Engineer: A helical tyrosine on the target, a lysozyme inhibitor LprI family protein from Nostocales, lies where two nanobody loops meet.

Target: MNVCTQLSYQNADQKLNQVYQQLLPKLEKSRRQKLIFAQQAWIKFRDTSCEFEKSRYEQGSIVATVYLTCLEKTTKQRTQQLQEYLKPDP

Starting nanobody: QVQLQESGGGLVQAGDSLRLSCTTSGSTFGILRMGWFRQAPGEEREFGASITRRGSTDYADSVKGRFTISRDNAKNTVYLQMNSLKAEDTAVYYCAASLTSLFVTEEAFRYWGQGTQVTVSS

The predicted pose of the binder on its target:
Amino acid sequence: MNVCTQLSYQNADQKLNQVYQQLLPKLEKSRRQKLIFAQQAWIKFRDTSCEFEKSRYEQGSIVATVYLTCLEKTTKQRTQQLQEYLKPDP
Amino acid sequence: QVQLQESGGGLVQAGDSLRLSCTTSGSTFGILRMGWFRQAPGEEREFGASITRRGSTDYADSVKGRFTISRDNAKNTVYLQMNSLKAEDTAVYYCAASLTSLFVTEEAFRYWGQGTQVTVSS
Repeated sequence: MNVCTQLSYQNADQKLNQVYQQLLPKLEKSRRQKLIFAQQAWIKFRDTSCEFEKSRYEQGSIVATVYLTCLEKTTKQRTQQLQEYLKPDP
Repeated sequence: QVQLQESGGGLVQAGDSLRLSCTTSGSTFGILRMGWFRQAPGEEREFGASITRRGSTDYADSVKGRFTISRDNAKNTVYLQMNSLKAEDTAVYYCAASLTSLFVTEEAFRYWGQGTQVTVSS
């Protein structure tokens, strides 16, 4: 369970990186810096939010599963948000 | 609970080599990057080197060619081989771990060791 969940999170992180790297060069320089700051803040938010989620549990394999699932889910959501910026403007 | 423990620091002379170790205890699930930062007295903590779970490495310009990061996953240990040490390498060296492989900035690292002192005398 936890090995499969770890791999799923790792793949989600990789996909986010790909979308982020695709988006950065398409932005004006000033907007690139704003995205960099937003992504750094988002990472801290994700990490602390998932720490909060796992704090419902004291120990056992369920703690790792909850943590990795939270990391994966929030990472996939962020990827979707960034993918919207890759779409052409209406 | 993830804990990071550095070892291998000490006093050496300029030109010497030193190898730092960082052992992770507890669960490593979610950790995608391990890194070394350093902080000289009165200075901000600065990035030194990092290695991702897949083996990709990054180095600060000030240490490129002199420092090498590597890892042994079976031992949950990350190493920093420091060659051709200079007085300006004197600092407390911190091991750190991140849940993302995207950034090497301090803000991306969730877990930190207590640090090990490296002192390079002339």

What surrounds that tyrosine?

Analyst: Target Y9 belongs to a helical surface mixing polar side chains with nonpolar ones such as I43 and L71. Binder CDR1 and CDR3 both touch it. Numbering is sequential along each chain, without an antibody scheme. Every structure and outcome here is computed, not measured.

Engineer: The first step is F29->L/A108->S. In CDR1, F29 rests on target N2, Q6, A64 and L68; in CDR3, A108 grazes D47.

Analyst: Predicted binding is essentially unchanged, so the parent, our best design so far, stays. L29 touches target M1, A64 and L68, while S108 has no stable partner. The ring at 29 seems dispensable.

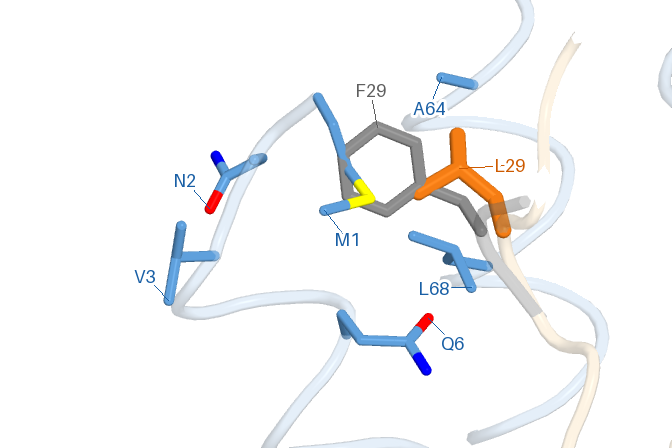
F29->L near target Q6, A64 and L68, with the old side chain gray, the new one orange and target residues blue. The close-ups each come from a single predicted structure, whose polar contacts are dashed; a bond that most other predictions lack is treated as absent in the text.

Engineer: What about S101->R? This CDR3 serine hydrogen-bonds to target D13 and N17.

Analyst: It is predicted to impair binding, and no reliable pose emerges. Arginine could pair with aspartate in principle, but is probably too long for a spot that suits a short hydroxyl.

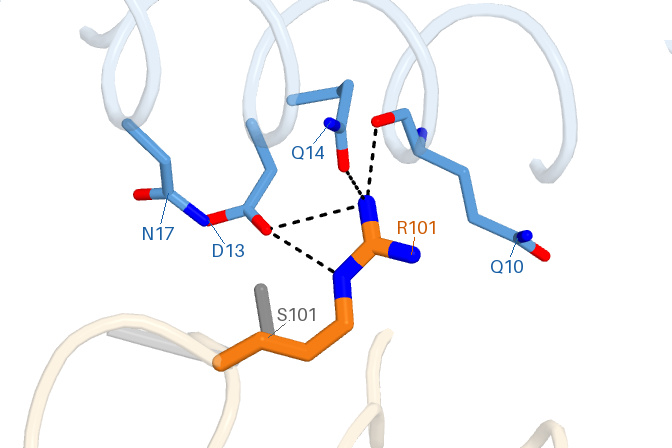
S101->R beside target D13 and N17.

Engineer: Take F29->L/L99->F. F29 has its original contacts; CDR3's L99 packs against target D47 and L71, its backbone hydrogen-bonding to Y9 and R46.

Analyst: The pair scores below the parent, without a dependable pose. Since L29 was tolerated earlier, suspicion falls on a rigid ring crowding position 99.

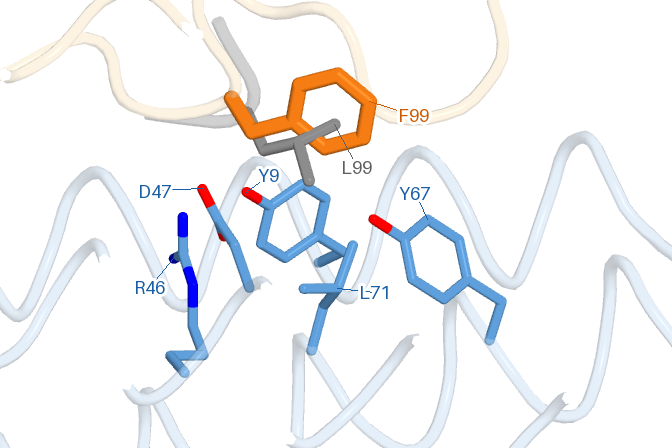
L99->F among target Y9, R46, D47 and L71.

Engineer: And T100->Q/L102->T in CDR3? T100 touches target I43, and L102 lies against N17 and Y20.

Analyst: This is expected to be a stronger binder and becomes the parent. Both positions keep their partners. Binder R53 adds target Q10, while S101 loses its bond to N17. Those shifts don't clearly explain the gain, and neither mutation can claim it alone.

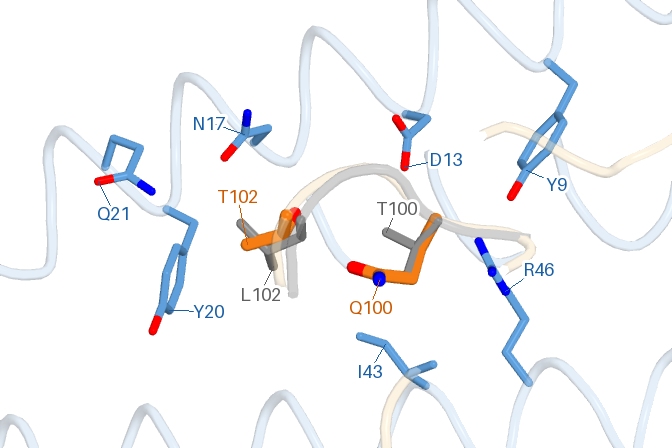
T100->Q and L102->T near target I43, N17 and Y20.

Engineer: Next is I31->T, at a CDR1 residue that only brushes target Q6.

Analyst: It scores far below the parent and cannot be placed confidently. So little contact doesn't explain that; perhaps isoleucine supports the loop's shape.

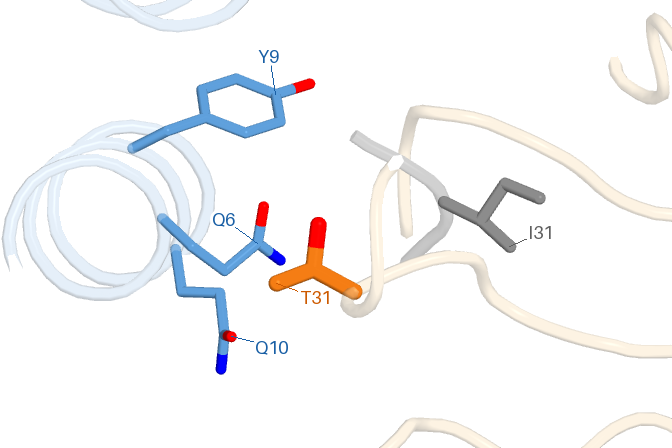
I31->T laid onto the earlier design's pose, near target Q6, Y9 and Q10.

Engineer: How does F103->W fare? That CDR3 ring sits among target Y20, Q39, Q40 and I43.

Analyst: It scores about level, and the parent stays. Tryptophan reaches target L16 and hydrogen-bonds to Y20, but leaves Q40. Binder T105 loses its bond to Q40, and R53 its Q10 contact. Gains and losses may cancel.

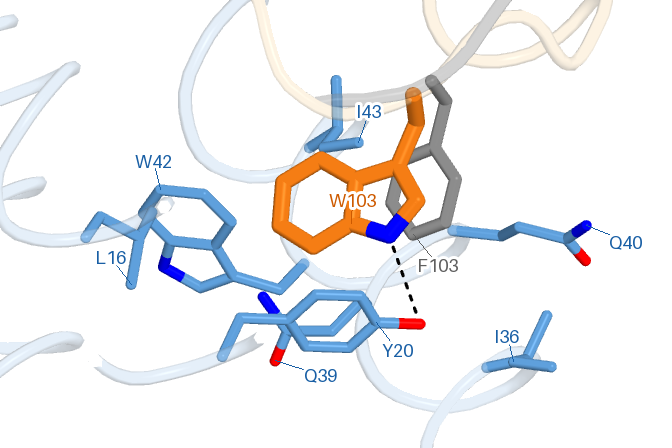
F103->W among target L16, Y20, Q39, Q40 and I43.

Engineer: Consider L99->R. The leucine currently touches target D47, with backbone bonds to Y9 and R46.

Analyst: That is predicted to diminish binding. Arginine keeps the backbone bonds and both packs against and hydrogen-bonds to target Y67, but drops D47. Binder R54 gains Q14, and T102 stops packing on N17. A positive charge near target R46 may be unwelcome.

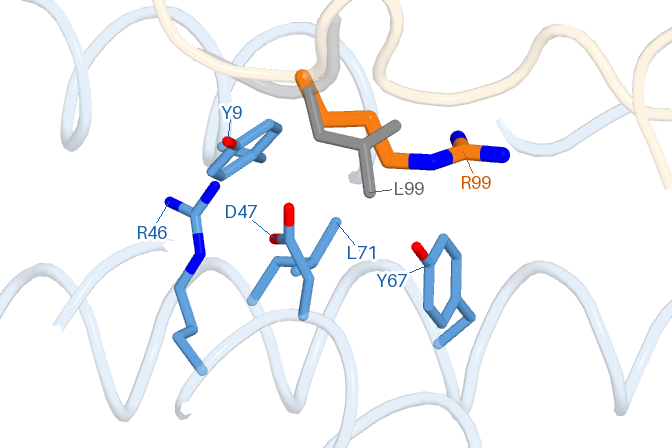
L99->R near target R46, D47 and Y67.

Engineer: What of G30->W in CDR1, where glycine's backbone hydrogen-bonds to target Q6?

Analyst: It is predicted to improve binding and is carried forward. The Q6 bond goes, but tryptophan covers target A64 and Y67. Binder F29 leaves A64, R54 meets Q10 and Q14, and L99 meets Y67. The large ring probably buries nonpolar surface that glycine could not reach.

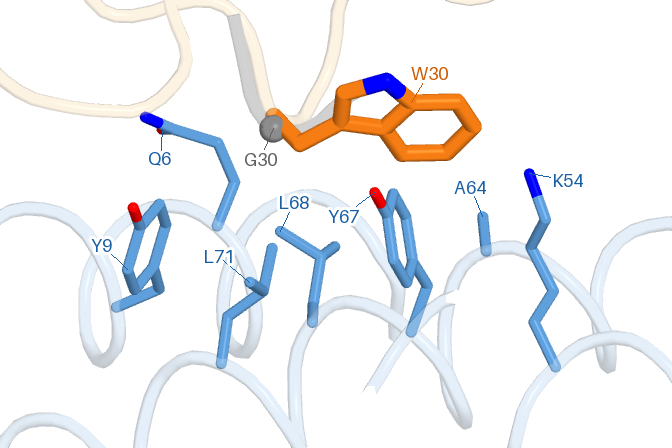
G30->W beside target Q6, A64 and Y67.

Engineer: Now L32->Q/Q100->W. CDR1's L32 lies across target Y9, Q10 and D13, and Q100 touches I43.

Analyst: Expect a much weaker binder, with no trustworthy pose. Lost nonpolar packing at 32 or excess bulk at 100 could be responsible; this step cannot separate them.

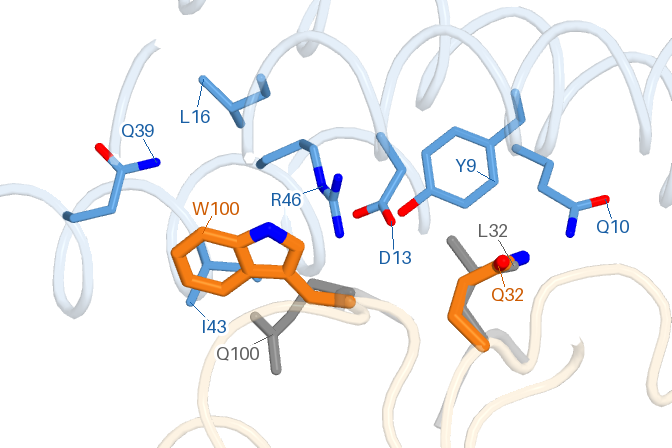
L32->Q and Q100->W near target Y9, Q10, D13 and I43.

Engineer: And L32->H/R53->S? L32 has those same partners, while R53 in CDR2 leans on target Q6 and Q10.

Analyst: Together they are predicted to impair binding severely. Histidine hydrogen-bonds to target D13 but leaves Y9, and serine just skims Q10. Binder R54, L99 and T102 also lose packing. The new bond apparently cannot repay the lost coverage.

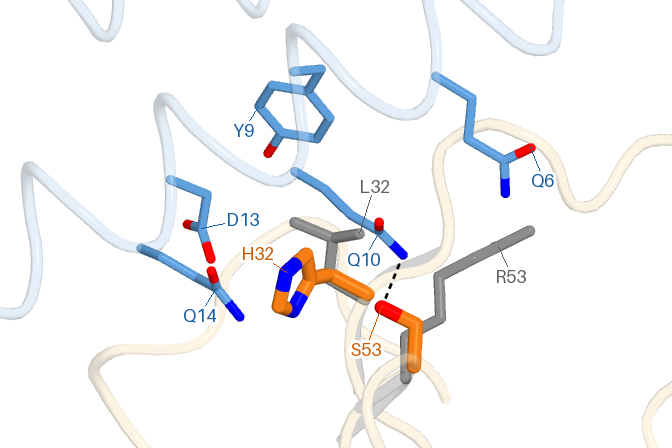
L32->H and R53->S near target Q6, Y9, Q10 and D13.

Engineer: Then Y111->L, in CDR3. In this parent the tyrosine makes only glancing contact with target Y67.

Analyst: It falls far below the parent in score. Leucine finds no lasting partner, binder L99 loses target D47, and T102 loses packing against N17. Such distant changes suggest that tyrosine helps position CDR3.

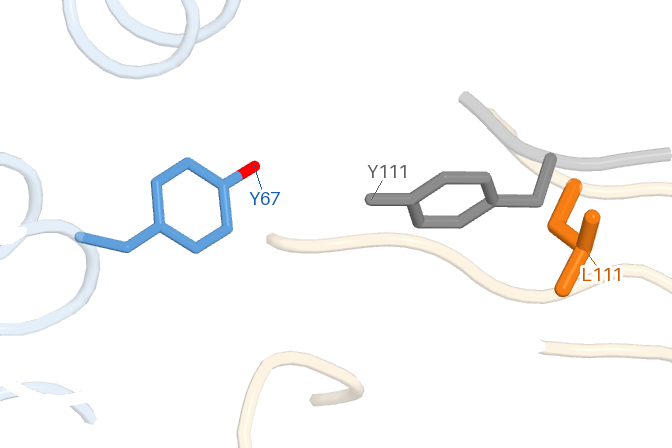
Y111->L beside target Y67.

Engineer: How about F29->A/T102->Y? F29 touches target N2, Q6 and L68; T102 packs against N17 and Y20 and hydrogen-bonds to N17.

Analyst: The combination is predicted to boost binding and becomes the parent. Tyrosine spans target N17, Y20 and Q21, binder S101 regains its N17 bond, and A29 barely reaches Q6 and L68. Broader ring packing may help, although neither mutation is isolated.

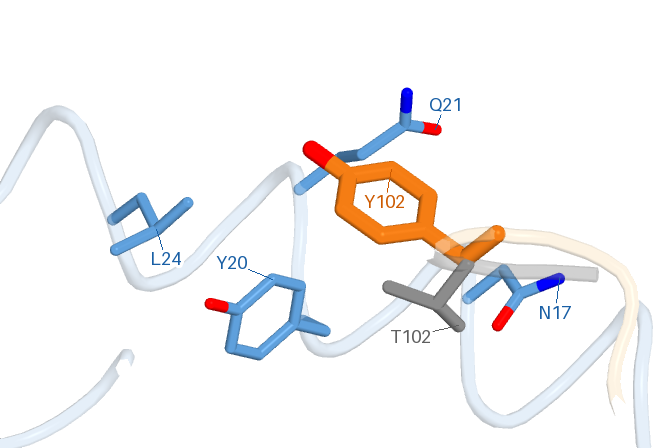
T102->Y against target N17, Y20 and Q21.

Engineer: Take L99->I. Leucine now contacts target D47, Y67 and L71, with its backbone bonded to Y9 and R46.

Analyst: This is expected to be a far weaker binder. The R46 bond and Y67 contact disappear, as does binder T105's bond to Q40. Isoleucine is equally hydrophobic, but branching nearer the backbone probably disturbs the fit. With arginine also falling short, shape seems to matter here.

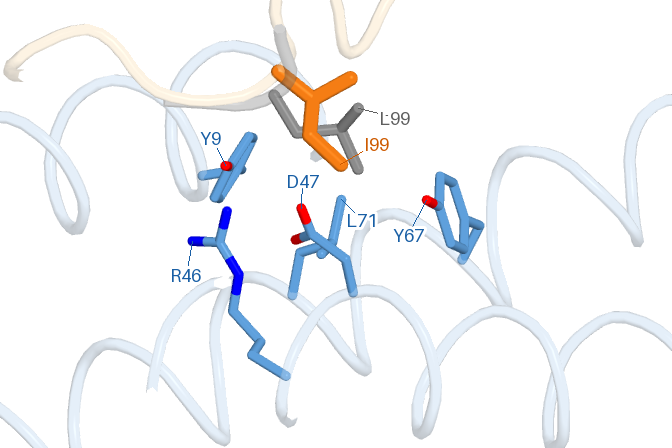
L99->I among target Y9, R46, Y67 and L71.

Engineer: What about F103->Q/Y111->W? F103 nestles against target Y20, Q39, Q40 and I43, and Y111 grazes Y67.

Analyst: The prediction is sharply diminished binding, with no convincing pose. Glutamine removes a well-packed ring, and tryptophan alters a position already shown to be sensitive. Either could contribute.

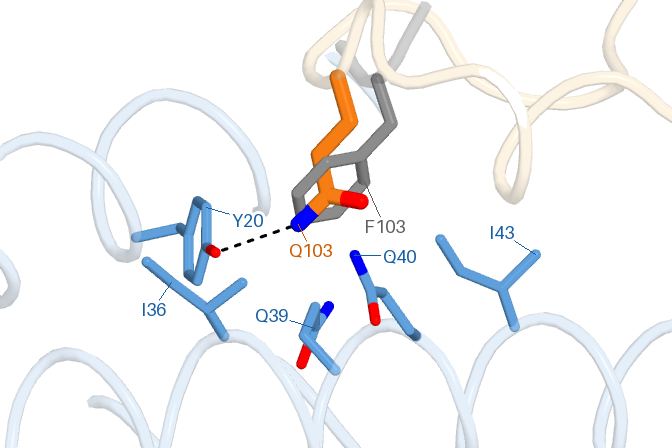
F103->Q among target Y20, Q39, Q40 and I43.

Engineer: And L32->Q alone, replacing the leucine over target Y9, Q10 and D13?

Analyst: It scores below the parent. Glutamine keeps Y9 and Q10 but loses D13; binder R53 leaves Q6, and R54 leaves Q10. Despite the polar neighbors, leucine probably fits better against the target's ring and side-chain carbons.

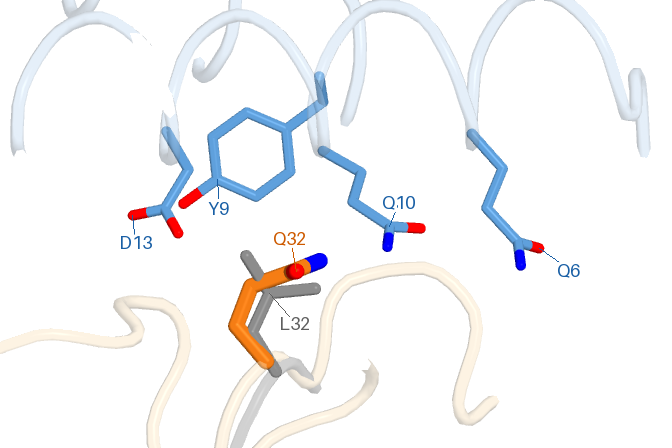
L32->Q near target Y9, Q10 and D13.

Engineer: Consider L32->I/L99->F. Both leucines touch target Y9, with L32 also on Q10 and D13, and L99 on R46, D47, Y67 and L71.

Analyst: Binding is predicted to be greatly impaired, and the pose is uncertain. Both designs containing F99 fare poorly, consistent with crowding, but I32's share remains unknown.

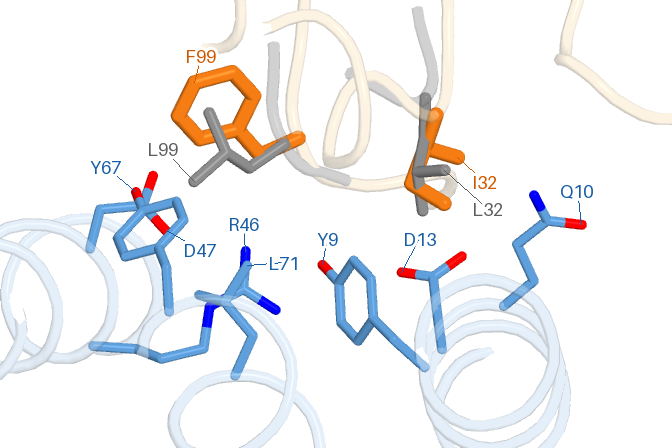
L32->I and L99->F near target Y9, D13, R46 and L71.

Engineer: How does Y102->H/F103->Y do? Y102 covers target N17, Y20 and Q21; F103 contacts Y20, Q39, Q40 and I43.

Analyst: It scores far below the parent. Packing partners remain, and H102 and Y103 even add hydrogen bonds to target Q21 and Y20, respectively. The contacts don't explain the drop, though stripping water from polar groups may be costly.

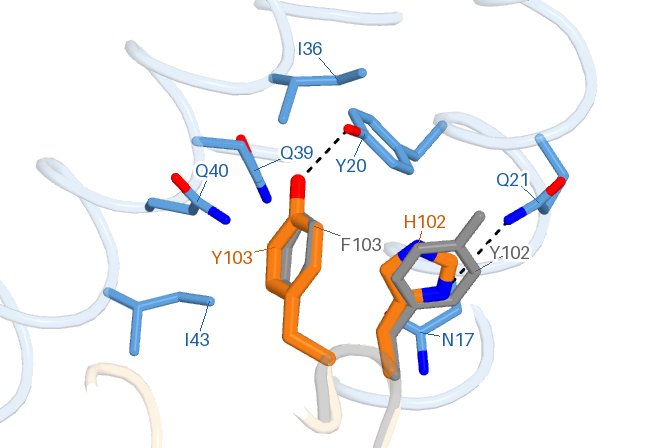
Y102->H and F103->Y near target Y20, Q21, Q39 and I43.

Engineer: Which design comes out best?

Analyst: The one carrying F29->A/G30->W/T100->Q/L102->Y. It scores far above the start, with a confidently modelled interface.

Final nanobody: QVQLQESGGGLVQAGDSLRLSCTTSGSTAWILRMGWFRQAPGEEREFGASITRRGSTDYADSVKGRFTISRDNAKNTVYLQMNSLKAEDTAVYYCAASLQSYFVTEEAFRYWGQGTQVTVSS

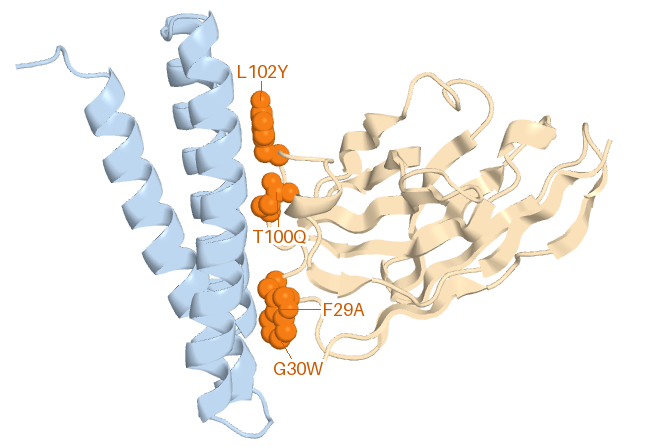
The final complex, with the target pale blue, the binder pale orange and side chains differing from the start as orange spheres.

Engineer: So what does this target want?

Analyst: The predictions favor binder leucines at 32 and 99 around target Y9, with the backbone at 99 bonded to Y9 and R46. They favor tryptophan at 30 over A64 and Y67, and phenylalanine or tryptophan at 103 between Y20 and I43. The best design also places Y102 along N17 to Q21 and Q100 on I43, while position 29 can be small.

Among polar contacts, a small serine at 101 suits target D13 and N17. Binder T105 bonds to Q40, R54 bonds to N11, and R110 forms a salt bridge with E51, though no step mutates those three.

The predictions argue for keeping binder I31 and Y111 despite their light contacts. They argue against arginine at 101, polar replacements at 32, and charge, early branching or probably a ring at 99. An extra hydrogen bond alone is no reason to expect stronger binding.